# Design review: a nanobody against an excinuclease ABC subunit C domain protein

An exposed tyrosine on a helix is the landmark of this site. Beside it runs the edge of a β-sheet, and beyond that lies the end of another helix. The target is a bacterial excinuclease ABC, C subunit domain protein, possibly one domain of it, and the binder is a nanobody (VHH).

Target sequence: METSESRGPCSLYILYSEEADRYYAGISRDPYRRLAFHNSMERGFTSRYRPWKLLYVKEYPSRIEAQRAEKKVKSWKSRKMTEKVIKGELSV

Starting design: QLQLVESGGGLVQAGGSMRLSCAASGSIIGYVVGWHRQAPGKQRELVAAITIGGTLYDDSVKGRFTISRDNTKNTVYLQMNSLKVEDTAVYYCARKPLLVSDRKGYWGQGTQVTVSS

Structure prediction before any mutation:
């Protein structure tokens, strides 16, 4: 049974760390707050490579659609394909 | 390299509107541009960002501010409506925005926005 929290718009976001030279893709209903979390002083992988810069955000009508886009981006395992999404040369 | 210059600030009454411009020296296609602001005694904070896929806003400005771009003029705009005294700050545009002030970056002089009651 899905809760009301799983409904409504959800965004795919792509972050970049200059320190790590790495992209990070995720989804969130509140990408602004999620970006702040990744740049926090909290422990974890993303806290070690601060600051993370926002390079892409796209809102989808539902979490399911955002998840499909996230999986697609992650499935490529390709920096070049991720960069094409960021540049608008490839739609997700 | 790519230079960004802010303009459009000034004095406005609370409840008023103002549009800021961020003029780029060349094409902004493929760049992320963000508007940041810094109030006296506070850290510089991201207010809004525009990417090829969409836009992002701080909660305190959602519904009141709109970021947009005109690729033919190489300009990013911040339309600010229903302005509040707490929106008073120096506003900066920068590419590859951060939520927290960049340690060093491509910060210009900014444009002062003052909202009076």
């Amino acid at each position: 049974m899905e809760t009301s929290e799983s409904r409504g718009p959800c965004s795919l976001y792509i972050l970049y760390s200059e320190e790590a030279d790495r992209y990070y893709a995720g989804i969130s209903r509140d990408p602004y707050r999620r970006l702040a979390f990744h740049n926090s002083m909290e422990r974890g992988f993303t806290s070690r490579y601060r600051p993370w810069k926002l390079l892409y955000v796209k809102e989808y009508p539902s979490r399911i659609e955002a998840q499909r886009a996230e999986k697609k981006v992650k499935s490529w395992k390709s920096r070049k394909m991720t960069e094409k999404v960021i540049k608008g040369e490839l739609s997700v | 390299q790519l230079q960004l210059v802010e303009s459009g600030g000034g004095l406005v009454q609370a409840g008023g509107s103002m549009r800021l411009s961020c003029a780029a020296s060349g094409s902004i296609i493929g760049y992320v541009v963000g508007w940041h602001r810094q109030a006296p005694g506070k850290q510089r904070e991201l207010v809004a960002a525009i990417t090829i896929g969409g836009t992002l806003y701080d909660d305190s400005v959602k519904g009141r501010f709109t970021i947009s771009r005109d690729n033919t003029k190489n300009t990013v705009y911040l339309q600010m409506n229903s302005l509040k005294v707490e929106d008073t700050a120096v506003y900066y545009c920068a590419r590859k925005p951060l939520l927290v002030s960049d340690r060093k970056g491509y910060w210009g002089q900014g444009t002062q926005v003052t909202v009076s009651s």

Every structure and every effect on binding here is computed, not measured. Residues are numbered sequentially along each chain, without an antibody numbering scheme. Each round makes one or more replacements in the best design so far and is compared with it.

## Round 1: Val32Ile/Ile52Leu/Gly53Pro

Binder Val32, in CDR1, rests on target Leu55. In CDR2, Ile52 lies against target Tyr56, Ile86, Lys87 and Gly88, while Gly53 grazes target Tyr56, Val57 and Lys58.

The result is a large predicted loss, and the starting design stays. No reliable bound pose emerges. Proline may distort the loop where it meets the target strand, but the three effects cannot be separated.

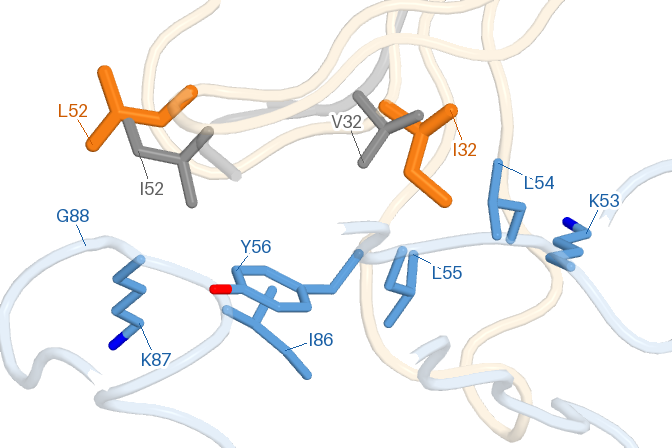
Ile52Leu and Val32Ile laid onto the earlier pose near target Leu55, Tyr56 and Ile86, with old side chains gray, new ones orange and target residues blue. Each close-up shows one of several predicted models, with close polar atoms joined by dashes; the text follows the consensus of the predictions, so the two can differ.

## Round 2: Leu56Lys/Asp58Gly/Lys96Gln

In CDR2, Leu56 contacts target Pro31, Tyr32 and Leu54, and Asp58 both touches and hydrogen-bonds to that landmark tyrosine. Lys96 of CDR3 only brushes target Lys53 and Leu55.

These replacements bring a large predicted loss and are dropped. The binder cannot be placed with confidence, plausibly because two partners of target Tyr32 change at once, one gaining a charge and the other losing its side chain.

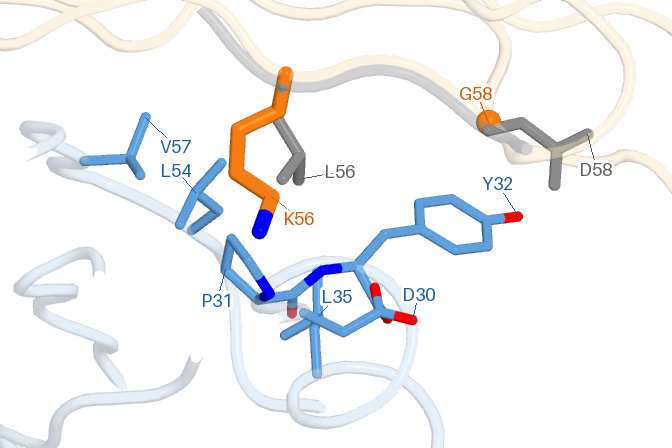
Leu56Lys and Asp58Gly overlaid on the earlier pose, beside target Pro31, Tyr32 and Leu54.

## Round 3: Pro97Ser

Pro97 in CDR3 makes glancing contact with target Lys53 and Leu54.

Predicted binding is essentially unchanged, so proline stays. Serine finds no steady partner, and binder Leu98 loses its contact with target Lys53. Neither that contact nor the proline ring seems to matter much.

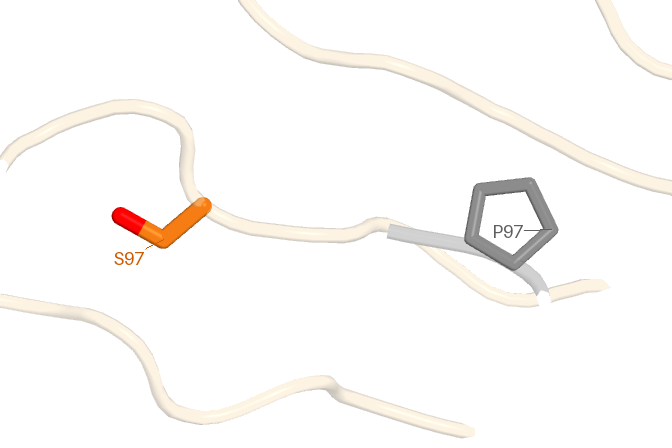
Pro97Ser with the old binder laid onto the new pose and no target residue near enough to draw.

## Round 4: Ile52Asn

Ile52 of CDR2 presents a hydrocarbon side chain to target Tyr56 and to Ile86, Lys87 and Gly88, where the target helix ends.

Asparagine gives a predicted gain and is carried forward. It hydrogen-bonds to the backbone of target Ile86 and Lys87 while staying against Lys87 and Gly88. The last turn of a helix exposes unpaired carbonyl oxygens, which an amide can probably satisfy as isoleucine cannot. The pose also shifts, which may contribute: binder Leu98 leaves target Lys53 for Ile86 and Lys87, and binder Leu99 reaches target Glu83.

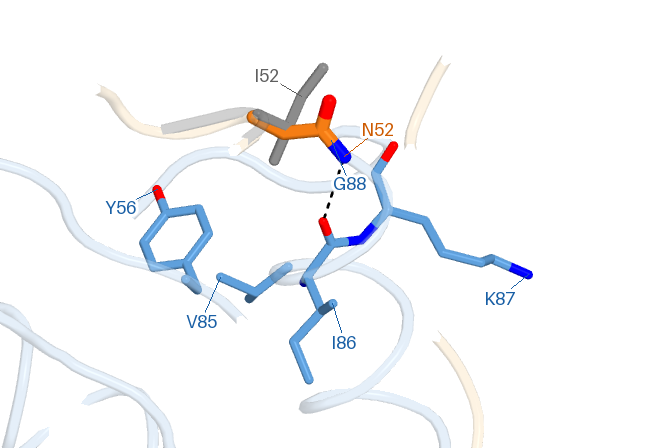
Ile52Asn with target Tyr56, Ile86, Lys87 and Gly88.

## Round 5: Thr51Val

Thr51 in CDR2 sits against target Leu54, Leu55 and Tyr56 and hydrogen-bonds to the backbone of target Val57.

A large predicted loss follows, with no dependable pose, and threonine is retained. Valine has nearly the same shape but carries a methyl in place of the hydroxyl. The likely cost is the hydrogen bond, leaving a target backbone group covered without a partner.

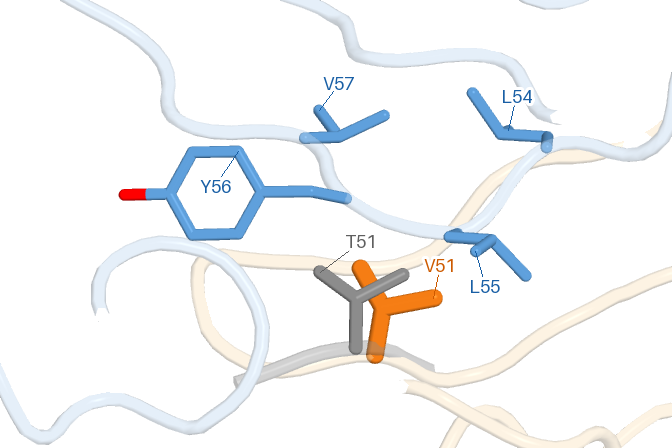
Thr51Val beside target Leu54, Leu55, Tyr56 and Val57.

## Round 6: Asn52Asp

Binder Asn52 hydrogen-bonds to the backbone of target Ile86 and Lys87 and touches Gly88.

With aspartate the predicted loss is large, so asparagine stays. The complex is no longer modelled confidently. Aspartate is similar in size but normally cannot donate a hydrogen bond, and its negative charge probably suits the carbonyls at the helix end poorly.

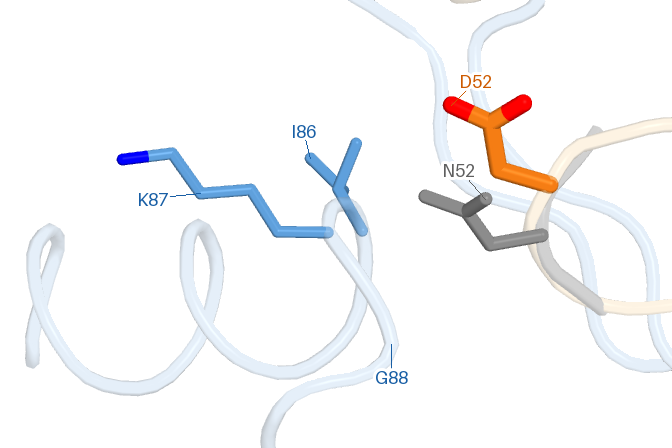
Asn52Asp beside target Ile86, Lys87 and Gly88.

## Round 7: Leu56Val

Leu56 of CDR2 spans Pro31 and Tyr32 on the target helix and Leu54 on the target strand.

Valine produces a predicted loss and is not kept. It still touches Pro31 and Tyr32 but no longer reaches Leu54. Hydrophobic character alone appears insufficient, since bridging helix and strand also takes length.

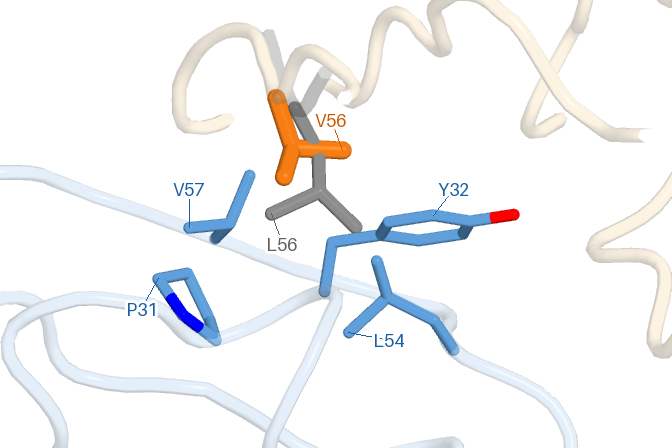
Leu56Val among target Pro31, Tyr32, Leu54 and Val57.

## Round 8: Leu99Ile/Ser101Arg/Gly105Asp

All three positions lie in CDR3. Leu99 leans on target Glu83 and Lys87, while Ser101 and Gly105 have no consistent contact with the target.

The set earns a predicted gain and becomes the best design so far. Ile99 keeps the same partners, Arg101 grazes target Tyr16 and Asp21, and Asp105 forms a salt bridge with target Lys53, although binder Leu98 slips off target Ile86. The new charge pair is a plausible source of the gain, but no variant isolates it.

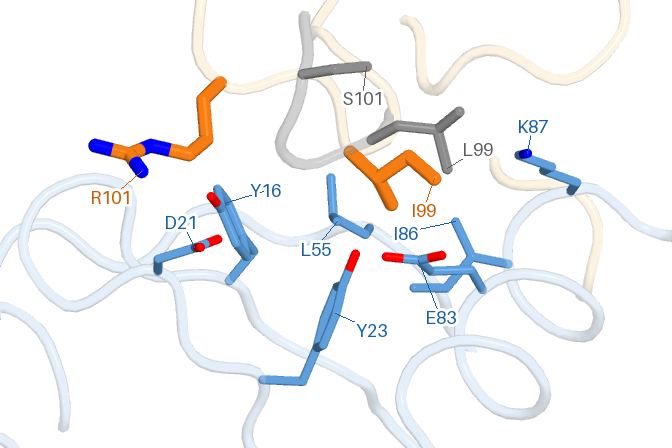
Leu99Ile and Ser101Arg with target Tyr16, Asp21, Glu83 and Lys87.

## Round 9: Arg103Gly

Arg103, also in CDR3, only just reaches target Glu18.

Removing its side chain yields a predicted gain, and glycine is carried forward. Gly103 has no steady target contact, but binder Leu98 regains target Ile86. The benefit is probably indirect, with a more flexible backbone letting the loop settle against the helix.

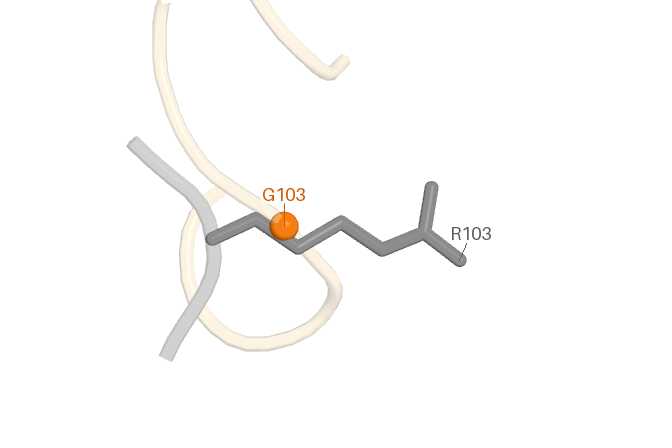
Arg103Gly, with no target residue close enough to be shown.

## Round 10: Thr51Val/Thr55Ser/Asp105Pro

Binder Thr51 lies along the target strand and hydrogen-bonds to its backbone at Val57, a residue that Thr55 of CDR2 touches lightly. Binder Asp105 pairs with target Lys53.

The variant is set aside after a large predicted loss, with no trustworthy pose. Thr51Val alone had a similar effect in round 5 and may be explanation enough. Losing the salt bridge could add to it, and the effect of serine is unknown.

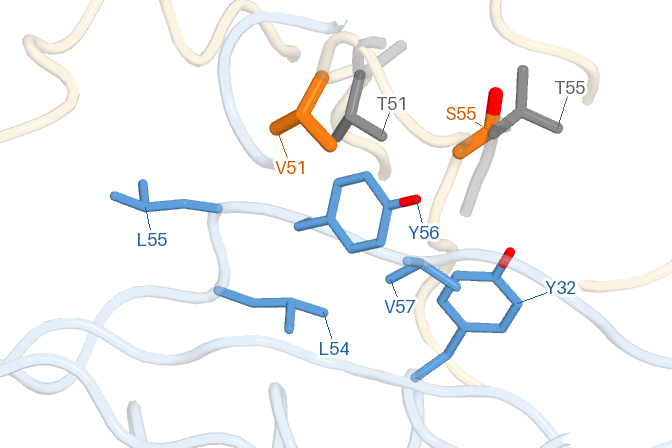
Thr51Val and Thr55Ser near target Tyr32, Leu54, Tyr56 and Val57.

## Round 11: Leu98Ile

Leu98 of CDR3 nestles against target Ile86 and Lys87.

Its isomer shows a predicted loss, and leucine remains. Ile98 holds only Lys87. Elsewhere, binder Leu56 loses target Val57 and binder Val100 loses target Glu18. Moving the branch point closer to the backbone seems to spoil the local fit and disturb how the rest of the binder sits.

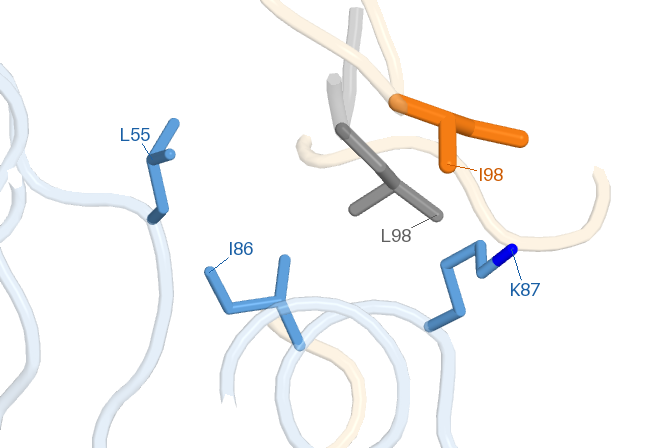
Leu98Ile with target Leu55, Ile86 and Lys87.

## Round 12: Thr51Asn/Asn52Asp/Asp105Leu

Each of these binder residues makes a polar link to the target: Thr51 to the Val57 backbone, Asn52 to the Ile86 and Lys87 backbone, and Asp105 to the Lys53 side chain.

Changing them together causes a large predicted loss, and none is kept. The binding pose is uncertain. Asn52Asp was already costly alone, so this round says little about either of the other replacements.

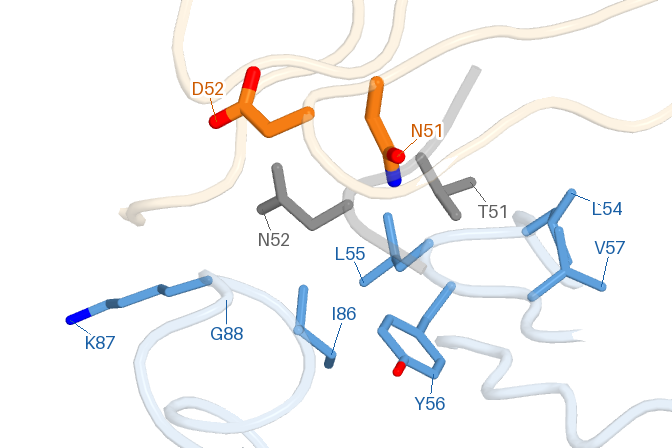
Thr51Asn and Asn52Asp laid onto the earlier pose, near target Tyr56, Val57, Ile86 and Lys87.

## Round 13: Thr51Lys

Binder Thr51 fits against target Leu54, Leu55 and Tyr56, with its hydroxyl bonded to the backbone of target Val57.

Lysine incurs a large predicted loss and is discarded. No convincing complex is modelled. Although lysine can donate hydrogen bonds, it is probably too long, and too costly to shield from water, for this spot. Taken with valine, it suggests a need for both small size and a hydroxyl.

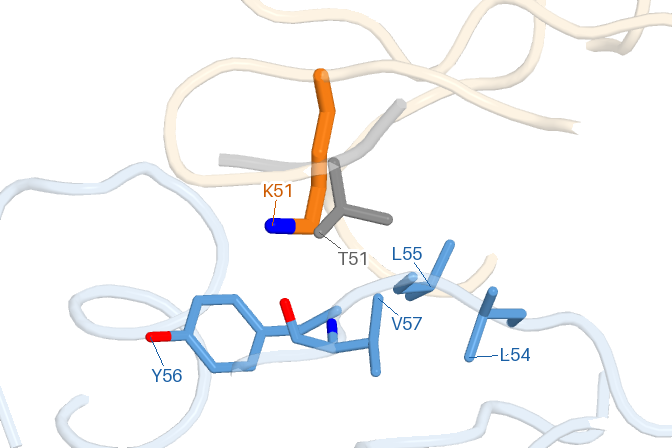
Thr51Lys superimposed on the earlier pose beside target Leu54 through Val57.

## Round 14: Leu56Ser/Leu98Ile/Ile99Arg

Binder Leu56 now contacts target Pro31, Tyr32, Leu54 and Val57. In CDR3, Leu98 meets target Ile86 and Lys87, and Ile99 meets target Glu83 and Lys87.

The predicted loss is large, the pose is unresolved, and the best design so far stands. Shortening Leu56 and introducing Ile98 were each unfavorable alone, so weaker packing on both sides of the strand is a reasonable inference. The part played by arginine cannot be separated out.

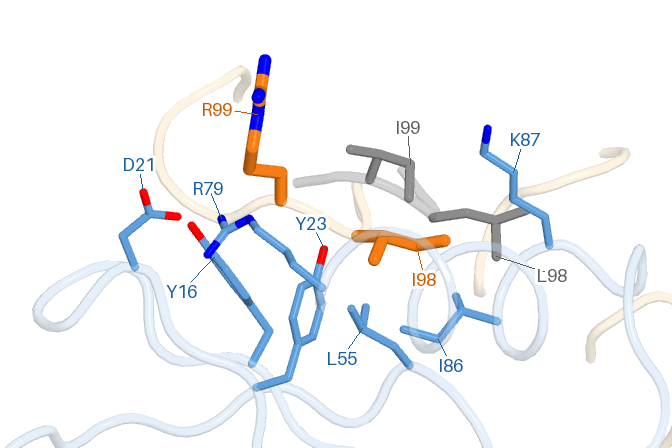
Ile99Arg and Leu98Ile placed on the earlier pose, with target Asp21, Tyr23, Arg79, Ile86 and Lys87.

## Round 15: Val32Trp

Val32 in the binder's CDR1 makes a compact hydrophobic contact with target Leu55.

Tryptophan leads to a large predicted loss, so valine stays. The new residue keeps the Leu55 contact and even adds a hydrogen bond to the backbone of target Leu54, but binder Asp58 loses its hydrogen bond to target Tyr32. The bulky ring may shift the binder enough to outweigh what it adds locally.

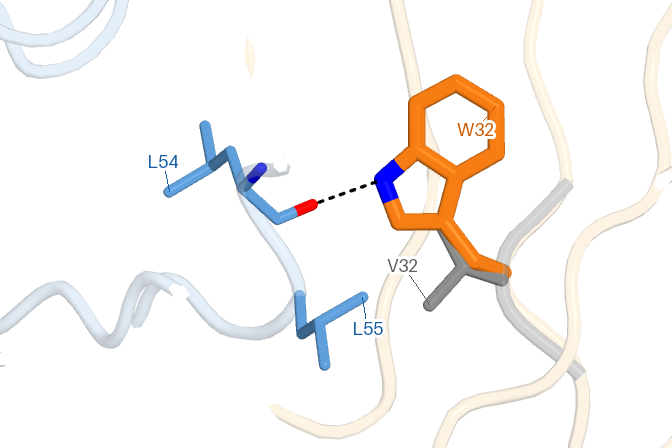
Val32Trp beside target Leu54 and Leu55.

## Round 16: Leu56Asn/Asp58Trp/Asp105Ser

Binder Leu56 covers the hydrophobic patch around target Tyr32, binder Asp58 hydrogen-bonds to that tyrosine, and binder Asp105 pairs with target Lys53.

This combination is rejected on a large predicted loss, with no pose firm enough to interpret. A polar amide on the patch, a bulky ring beside the tyrosine and a missing salt bridge could each contribute.

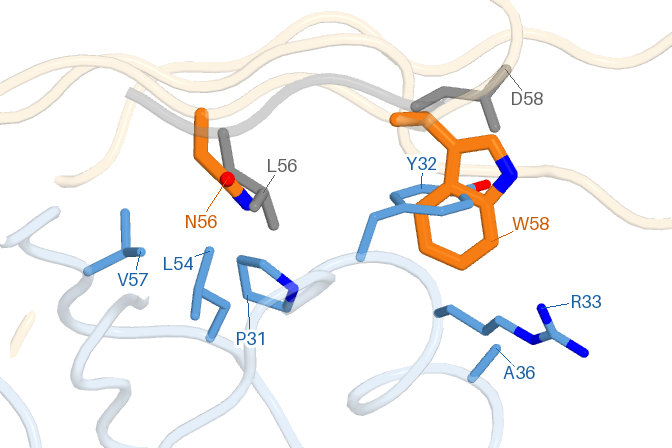
Leu56Asn and Asp58Trp laid onto the earlier pose, near target Pro31, Tyr32, Arg33 and Leu54.

## Round 17: Gly54His

Gly54 of CDR2 makes a backbone-to-backbone hydrogen bond with target Val57.

Histidine brings a large predicted loss, and glycine is retained. The binder's placement becomes unreliable. The close approach of the two backbones may leave no room for this side chain, or may require a conformation that glycine adopts more easily.

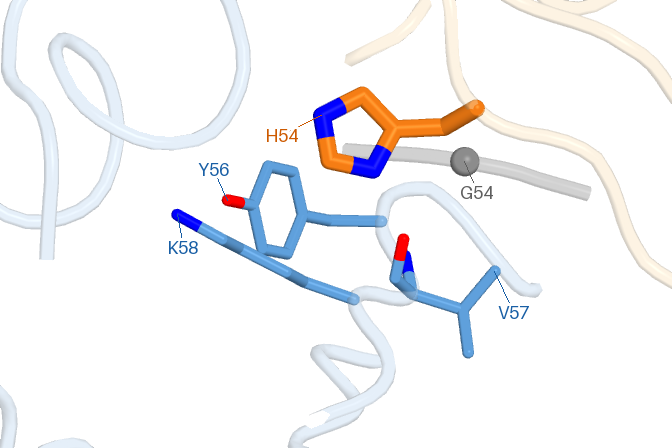
Gly54His overlaid on the earlier pose beside target Tyr56, Val57 and Lys58.

## Round 18: Thr51Leu/Gly54Met/Leu98Asn

Binder Thr51 and Gly54 both hydrogen-bond to the backbone of target Val57, while binder Leu98 rests on target Ile86 and Lys87.

The outcome is a large predicted loss without a credible pose, and the replacements are dropped. Crowding at the strand edge and removal of the threonine hydroxyl would fit the earlier single replacements, though a polar residue at position 98 may also play a part.

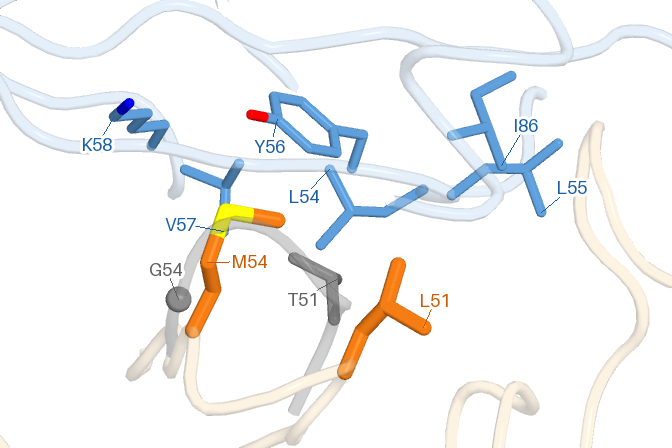
Thr51Leu and Gly54Met placed on the earlier pose, with target Leu54 through Lys58 and Ile86.

## The best design and what the target wants

The best design overall comes from round 9. It carries Ile52Asn/Leu99Ile/Ser101Arg/Arg103Gly/Gly105Asp and shows a large predicted gain over the start, with a confidently modelled interface.

Final design: QLQLVESGGGLVQAGGSMRLSCAASGSIIGYVVGWHRQAPGKQRELVAAITNGGTLYDDSVKGRFTISRDNTKNTVYLQMNSLKVEDTAVYYCARKPLIVRDGKDYWGQGTQVTVSS

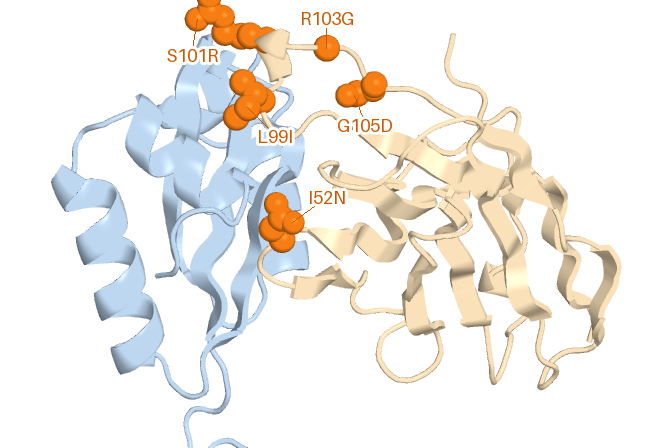
The whole final complex, with the target pale blue, the binder pale orange and side chains that differ from the start as orange spheres.

Above all, the predictions favor a CDR2 that satisfies the target's exposed backbone. At the strand edge, that means the small hydroxyl-bearing Thr51 and the side-chain-free Gly54, both bonded to target Val57. At the helix end, it means a neutral hydrogen-bond donor at binder position 52, where asparagine ranks above isoleucine and far above aspartate.

Around these bonds, they favor closely fitted hydrophobic residues: a compact Val32 on target Leu55, Leu56 reaching from target Tyr32 to the strand, and Leu98 on target Ile86 and Lys87. Binder Asp58 and framework Leu46 also engage target Tyr32, although Asp58 is replaced only in combinations and Leu46 is untested.

At the rim, the favored CDR3 has glycine at position 103 and charges that complement the target. In the final model, binder Asp105 pairs with target Lys53 and binder Arg101 with target Asp21, but their predicted benefit is seen only jointly with Ile99. Like charges remain close between binder Asp59 and target Asp30, and between binder Arg101 and target Arg79, at an unknown cost.

In the binder, the predictions argue against removing the hydroxyl at position 51, placing a negative charge at 52, adding bulk at 32, 51 or 54, and substituting β-branched residues for the leucines at 56 and 98.